# Substitutions in a helical minibinder against a DUF3575 protein

Target, a DUF3575 domain-containing protein from a Spirochaetaceae bacterium: MGKRNIPFLVPILLLFCQGLSAKPAEGGFRAEALVETNVAYLALSALSTSPNNVFLVIPVNSQIMIAEKFSIDPSLVFVYNKNSSSKEDNFMVLFDLGASFHFGAGLQGWVIGLTPGVFYSFDSRLAGFSASIKSGYQWVLEKGLVLGVMLGGRYIYLDGTLVIPDLALNLGWRL

Starting binder, 63 residues: MKEILFFIFKQLEFQNNLIKLIVSEVFGDESEEIVKIVKELLDKNFEKSKKFFEKMKKKDEKN

Computed backbone of the complex, before any changes:
Amino acid sequence: MGKRNIPFLVPILLLFCQGLSAKPAEGGFRAEALVETNVAYLALSALSTSPNNVFLVIPVNSQIMIAEKFSIDPSLVFVYNKNSSSKEDNFMVLFDLGASFHFGAGLQGWVIGLTPGVFYSFDSRLAGFSASIKSGYQWVLEKGLVLGVMLGGRYIYLDGTLVIPDLALNLGWRL
Amino acid sequence: MKEILFFIFKQLEFQNNLIKLIVSEVFGDESEEIVKIVKELLDKNFEKSKKFFEKMKKKDEKN
């Protein structure tokens, strides 16, 4: 338990040191777009896939600065599932179009956002509503690498409401 | 419906475990009380969610 802090401490320390050396945003909005993925979803995919069950969650997110402090955050999450006991594939897509307020310079720093979206299951032909709230910190590193840690919640409406806590570990590139 | 509920439950289960792990690793040396509170909140929400899933499963079976 305590002796296994090393795997997390090293990435945390590296991110902290990189954040101290990160360049400030130089201009307006033309250099302030981000394409990223959520490694927590990728980890879920890796941990949930076996010879007997394929479960893939592949997120592609973007943050596009449209004003000095505001970004538009489109996101696509592709979900594929196949169980060995079932002969049918299951495809689902989550599409979010959110907005975020950035407290720092451009992409760097504290961020808070609200991301409404929809999901659609191709197998069930059902659609639903989703919304998430997120807050966290982003580090813009040298060569445009961007790391982020976000904590929030995802509300899902399906004849009732569910709340899924959401810790996102984002890795991306500033365009 | 069944595949949607499966995805949501898998995501919920994973997020609970991930957050518990991170909180324990980051705050375990500093404050056991924070770790305990977070785990209790996550467990409470998980139990509520299980009741919702059981409700939706029964509703789906009646169709």

The site was a largely nonpolar surface of target strands, bordered by a helix and by loops carrying D123, S124 and D159. The binder's first helix lay across it, reaching from target S124 past F55 and Y41 to L167. Its second helix ran beside the target segment from L158 to P165.

All structures and binding outcomes here were computed, and none was measured. Each trial was made on the best design so far, called the baseline, and compared with it.

## Trial 1: I22V

Binder I22, in the first helix, rested against target L167. Relative to the starting baseline, I22V was predicted to bind better, and it was carried forward. Valine kept the L167 contact with one carbon fewer, and binder Q15 gained a hydrogen bond to target D166. The smaller side chain may have let the helix settle more favorably.

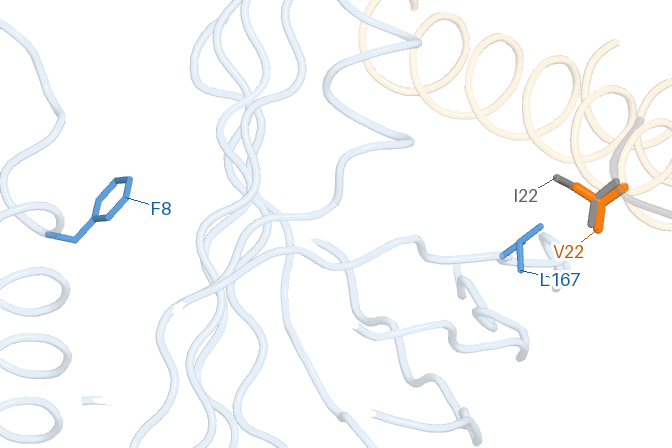
I22V near target F8 and L167, with the old side chain in gray, the new one in orange and target residues in blue. In every panel, a dashed line is a polar contact in that particular model; only those that persist from model to model count as bonds in the text.

## Trial 2: K10E

Binder K10, in the first helix, lay against target F55. The binder with K10E was predicted to underperform the baseline and was set aside. Glutamate still touched F55, so the difference may have been chemical: an aromatic face generally suits lysine's long chain and positive charge better than a carboxylate.

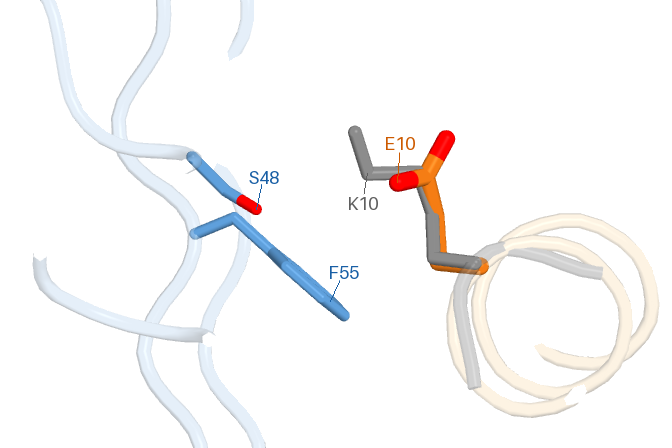
K10E with target S48 and F55.

## Trial 3: M56V

Binder M56, in the second helix, touched target D159. One would expect the M56V variant to bind more weakly than the baseline, which therefore stayed in place. Valine made no steady target contact, although binder F52 now met D159, and binder E3 lost its packing against target S121. A short, branched side chain probably could not span the gap to the loop.

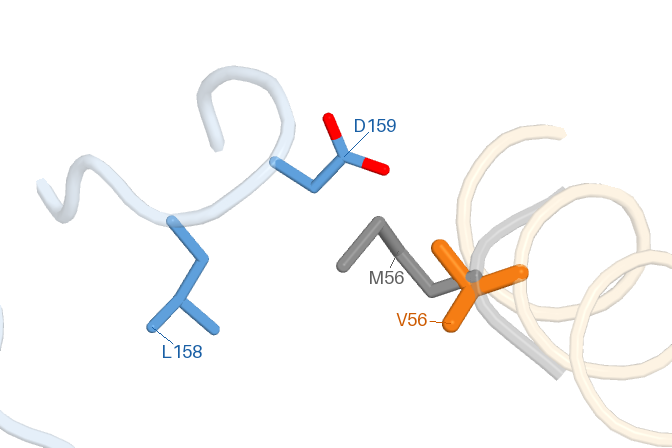
M56V with target L158 and D159.

## Trial 4: E3D

Binder E3, early in the first helix, touched target N90 and S121 and hydrogen-bonded to S121 and to both the side chain and backbone of S124. With E3D, modelled binding rose, and the variant became the baseline. Aspartate kept the N90 contact and the side-chain bonds to both serines, but lost the backbone bond and sat near the like charge of target D123. The contacts did not explain the gain, though a shorter side chain may have held those bonds at less cost in flexibility.

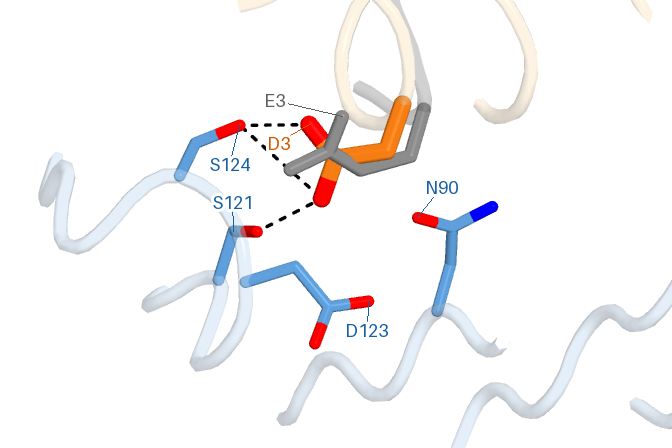
E3D with target N90, S121, D123 and S124.

## Trial 5: L12F

Binder L12, midway along the first helix, leaned on target I164. The L12F variant's predicted affinity decreased, and it was not kept. The ring reached target L162 and P165 as well as I164, while binder I8 lost contact with L162. The extra bulk may have crowded the helix against this strand, so that touching more residues made for a poorer fit.

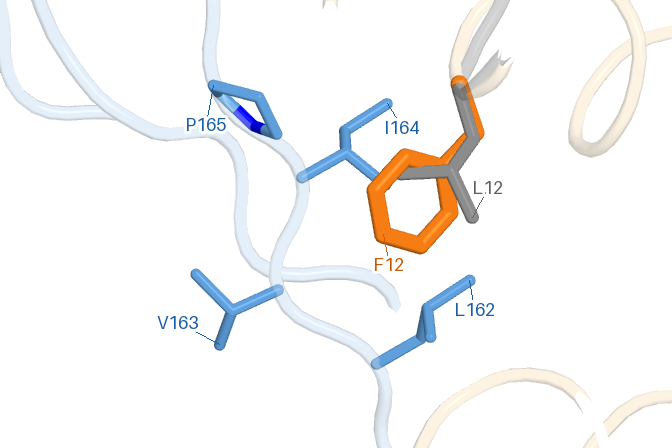
L12F with target L162, V163, I164 and P165.

## Trial 6: Q11E/L12A

Binder Q11 hydrogen-bonded to target Y41 and lay against Y41 and I164, while its neighbor L12 also touched I164. The Q11E/L12A variant may well have bound more tightly than the baseline, according to the prediction, and both substitutions were carried forward.

E11 preserved the glutamine's contacts and added a salt bridge to target R154, and A12 still reached I164. Binder F52 gained target T161 and binder M56 gained L158, while binder I8 and V22 lost L162 and L167, respectively. Charge pairing and reduced crowding were both plausible causes, but this trial could not separate them.

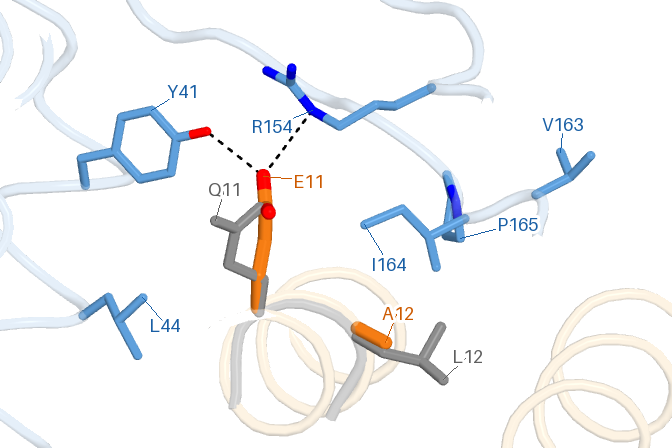
Q11E/L12A with target Y41, L44, R154, V163, I164 and P165.

## Trial 7: F52V

Binder F52, in the second helix, covered target G160, T161 and L162. Relative to the baseline, F52V was predicted to bind worse, so phenylalanine stayed. Valine held only L162. Binder M56 picked up G160 and L162, and binder K59 touched D159, but these adjustments apparently could not replace a broad ring lying over the turn.

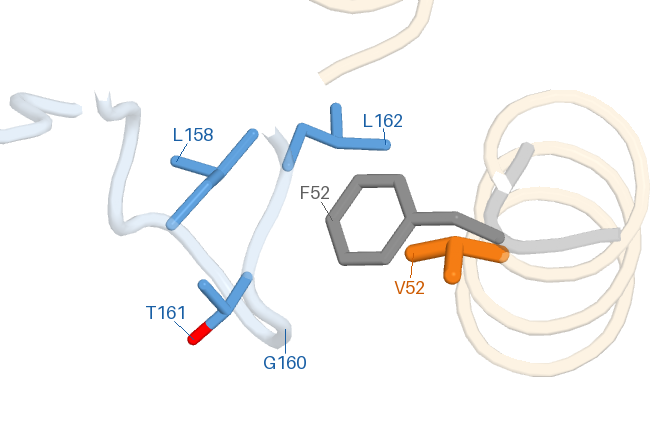
F52V with target L158, G160, T161 and L162.

## Trial 8: I4V

Binder I4, near the start of the first helix, sat against target S121, L126 and L158. The binder with I4V was predicted to match the baseline and was not adopted. Valine kept L126 and exchanged the other contacts for F119, suggesting that this nonpolar patch could accept a smaller occupant.

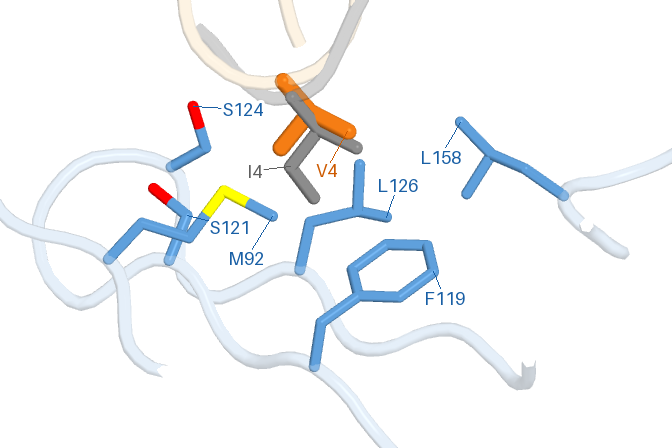
I4V with target M92, F119, S121, S124, L126 and L158.

## Trial 9: M56Y

In the current baseline, binder M56 rested on target L158. One would expect the M56Y variant to bind more weakly, and it was set aside. Tyrosine touched target D159 and hydrogen-bonded to its backbone, but did not keep L158. Target I164 also lost binder E11 and gained Q15. Together with M56V, this suggested that a long, flexible, nonpolar chain fitted the loop better than a short branch or a rigid ring.

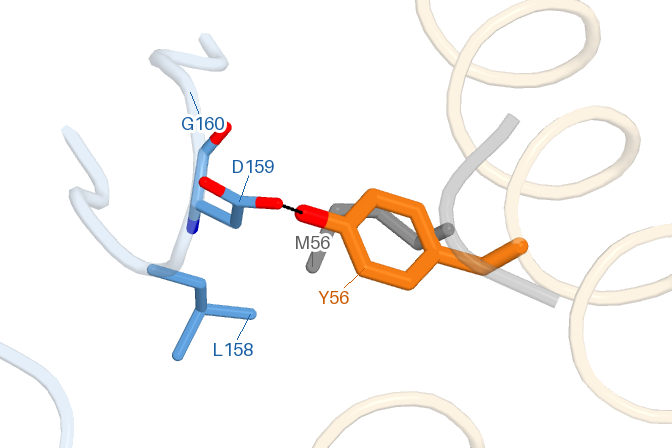
M56Y with target L158, D159 and G160.

## Trial 10: I4M

This trial returned to binder I4, which touched target S121, L126 and L158. With I4M, modelled binding held steady, and isoleucine was retained. Methionine preserved those contacts and extended to target M92 and A127. As with valine, the patch seemed tolerant of nonpolar side chains of different sizes, and added reach brought no evident benefit.

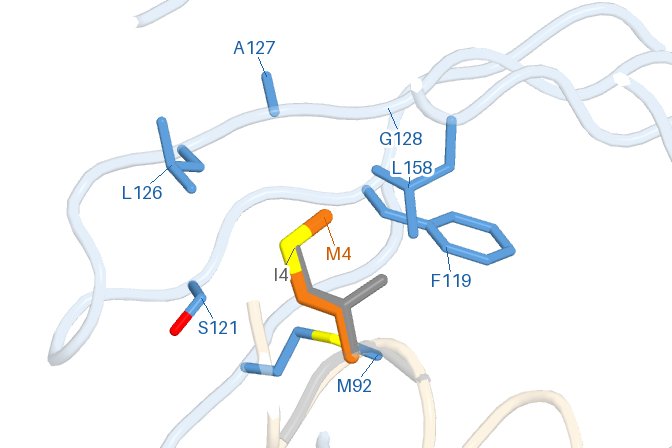
I4M with target M92, F119, S121, L126, A127, G128 and L158.

## Trial 11: K10Y

Binder K10 still lay against target F55. The K10Y variant's computed affinity decreased sharply, and lysine stayed. Tyrosine touched target S48 as well as F55, and binder V22 regained L167. However, binder F14 lost target A43, Q15 lost its packing against L167, and M56 lost L158. The ring may have shifted the binder's seating. Both replacements tried here also removed a positive charge beside F55, which could have contributed to each decline.

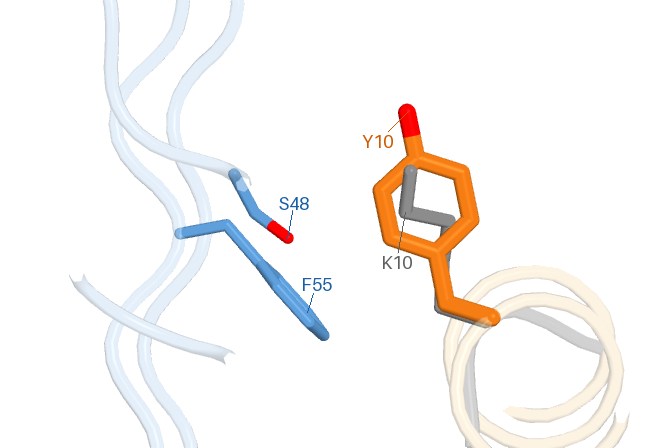
K10Y with target S48 and F55.

## Trial 12: F52M/F53W

Binder F52 spanned target G160, T161 and L162, whereas neighboring F53 by now had no steady target contact. The F52M/F53W variant may well have bound less tightly than the baseline, by the model's estimate, and neither substitution was kept.

M52 retained only L162, which W53 merely grazed. Binder M56 moved from L158 to L162, K59 touched target D159, and S49 gained a hydrogen bond to the backbone of target V163. The lost coverage resembled that of F52V, though the tryptophan could equally have contributed to the decline.

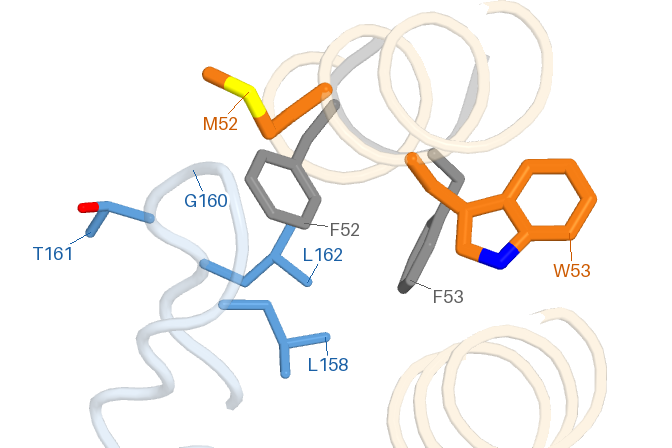
F52M/F53W with target L158, G160, T161 and L162.

## Trial 13: I8L/E11Q

In the first helix, binder I8 touched target I156 and L158. Binder E11 contacted target Y41 and I164, with a hydrogen bond to Y41 and a salt bridge to R154. Relative to the baseline, I8L/E11Q was predicted to bind about the same, and it was not adopted.

L8 kept I156 and traded L158 for L162, while Q11 lost only the salt bridge. Binder Q15 and V22 gained target I164 and L167, respectively. Either the salt bridge mattered little, leaving L12A as the likelier source of the gain in trial 6, or the new packing offset its loss.

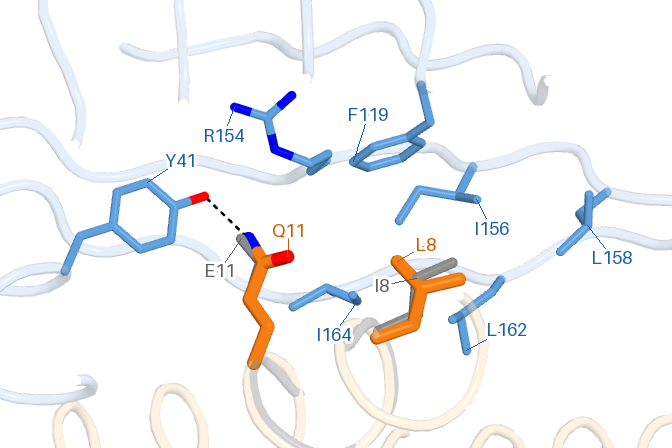
I8L/E11Q with target Y41, F119, R154, I156, L158, L162 and I164.

## Trial 14: S49F

Binder S49, in the second helix, only brushed target L162, V163 and I164. The binder with S49F was predicted to underperform the baseline by a wide margin and was set aside. The ring pressed against L162 and I164. Binder F52 exchanged target T161 for L158, which binder M56 lost, while Q15 and V22 gained I164 and L167. Serine's light contact probably marked a narrow space, where a large ring disturbed the helix's fit.

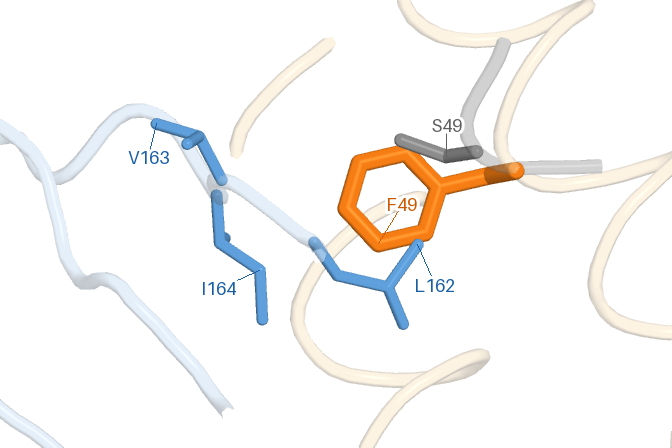
S49F with target L162, V163 and I164.

## Trial 15: F14K/L42F

Binder F14, in the first helix, nestled against A40, A43 and L44 of the target helix, and binder L42, in the second, touched target P165. One would expect the F14K/L42F variant to bind far more weakly than the baseline, and it was discarded. The model could not place this binder reliably, so no new contacts could be read. A charge on a nonpolar patch and added bulk beside P165 could each have been disruptive, but neither substitution was tested alone.

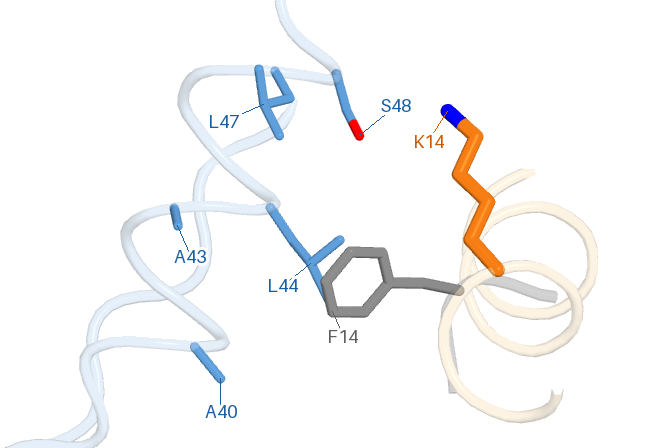
The F14K substitution with target A40, A43, L44, L47 and S48.

## Trial 16: F6Y

Binder F6, in the first helix, lay against target F55 and N81. With F6Y, modelled binding held steady, and the baseline was unchanged. Tyrosine kept both contacts and added a hydrogen bond to target N53. That bond may simply have replaced bonds to water, yielding little net benefit.

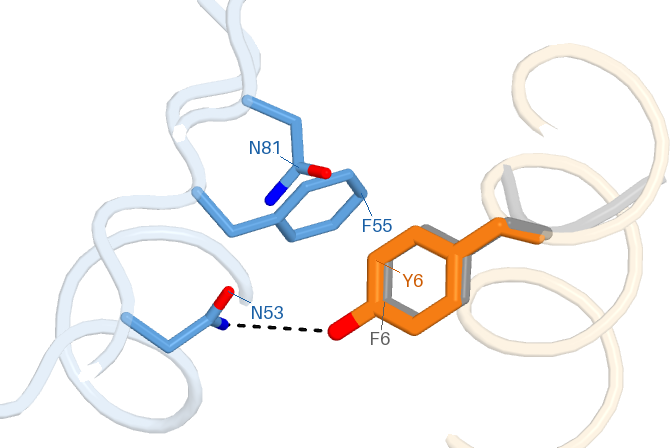
F6Y with target N53, F55 and N81.

## Trial 17: A12G

Binder A12 set its methyl group against target I164. The A12G variant's predicted affinity decreased, so alanine stayed. Glycine scarcely reached I164, and binder E11 lost that contact too, although binder I8, Q15 and V22 gained target L162, I164 and L167, respectively. Glycine probably gave up both useful packing and helix stability. With L12F, this pointed to a position that suited a small side chain but still needed one.

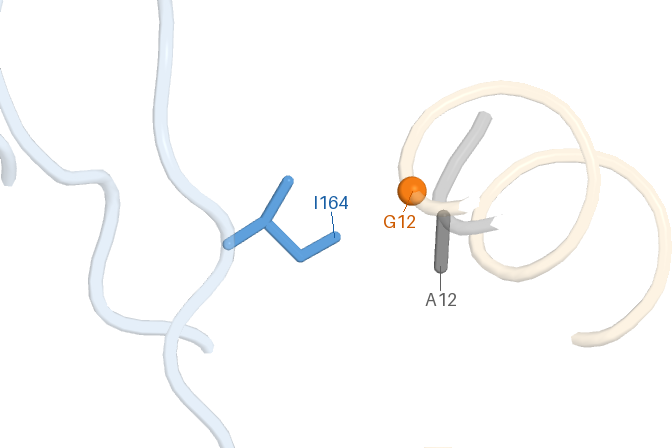
A12G with target I164.

## Trial 18: F6D

Binder F6 remained in contact with target F55 and N81. Taken alone, the F6D variant may well have bound as tightly as the baseline, according to the prediction, and it was not adopted. Aspartate made no steady target contact, while binder K10 gained target S48. Since neither adding a hydroxyl nor removing the ring altered the outcome, position 6 appeared to contribute little.

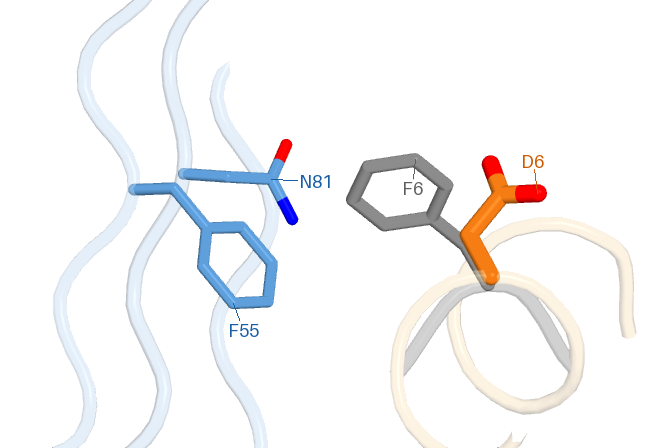
F6D with target F55 and N81.

## Trial 19: F53L

Binder F53, in the second helix, had no steady contact with the target. Relative to the baseline, F53L was predicted to bind better, and it was carried forward. Leucine made no steady contact either, so the interface contacts did not explain the gain. An effect on the packing between the binder's own helices was possible.

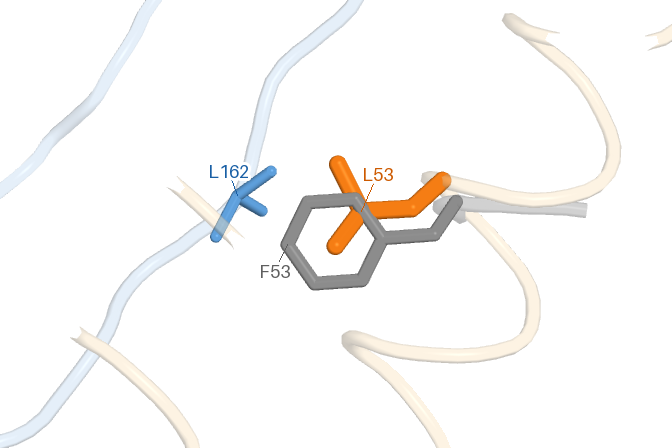
F53L near target L162.

## The final design

The best design combined E3D, Q11E, L12A, I22V and F53L. It was predicted to bind far better than the starting binder, with a confidently modelled interface.

Final sequence: MKDILFFIFKEAEFQNNLIKLVVSEVFGDESEEIVKIVKELLDKNFEKSKKFLEKMKKKDEKN

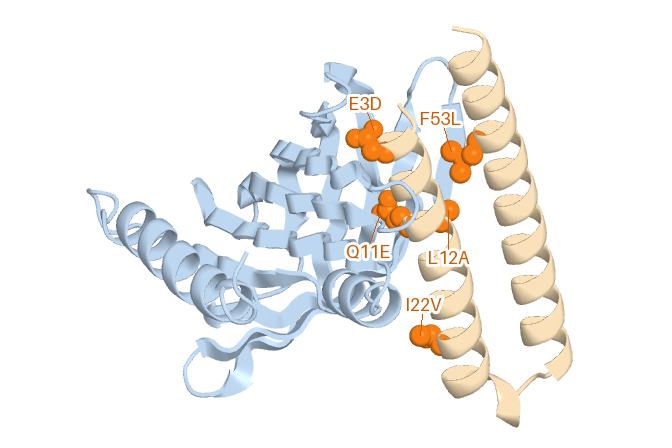
The final complex, with the target in pale blue, the binder in pale orange and the side chains that differ from the start as orange spheres.

## What the target wants from a binder

The predictions favored a nonpolar face along the binder's first helix. I4 met target F119, L126 and L158, and valine or methionine served about as well. F7 covered target F55, V57, V79, M92 and L94, I8 met I156, F14 met the target helix, and L18 and I19 met L167. Of these, F7, L18 and I19 were never varied, and I8 and F14 changed only in pairs, so their roles rested mainly on the modelled structure.

Among polar binder residues, the predictions favored aspartate at 3 beside target S121 and S124, and lysine at 10 against F55. Glutamate or glutamine at 11 hydrogen-bonded to target Y41, with the value of the R154 salt bridge unresolved. Binder Q15 and N45, both untested, bonded to the target backbone at L167 and V163.

Near the target strand from L162 to I164, the predictions favored small residues, with alanine at binder position 12 and serine at 49. Over the adjoining loop they favored phenylalanine at 52 and methionine at 56. Valine at 22 and leucine at 53 helped without steady target contacts in the final model, while position 6 was tolerant.

The predictions disfavored aromatic rings at binder positions 10, 12, 49 and 56, glutamate at 10, glycine at 12, valine at 52 or 56, and the pairs F14K/L42F and F52M/F53W. Overall, they rewarded side chains sized to the available space more reliably than those that touched more of the target.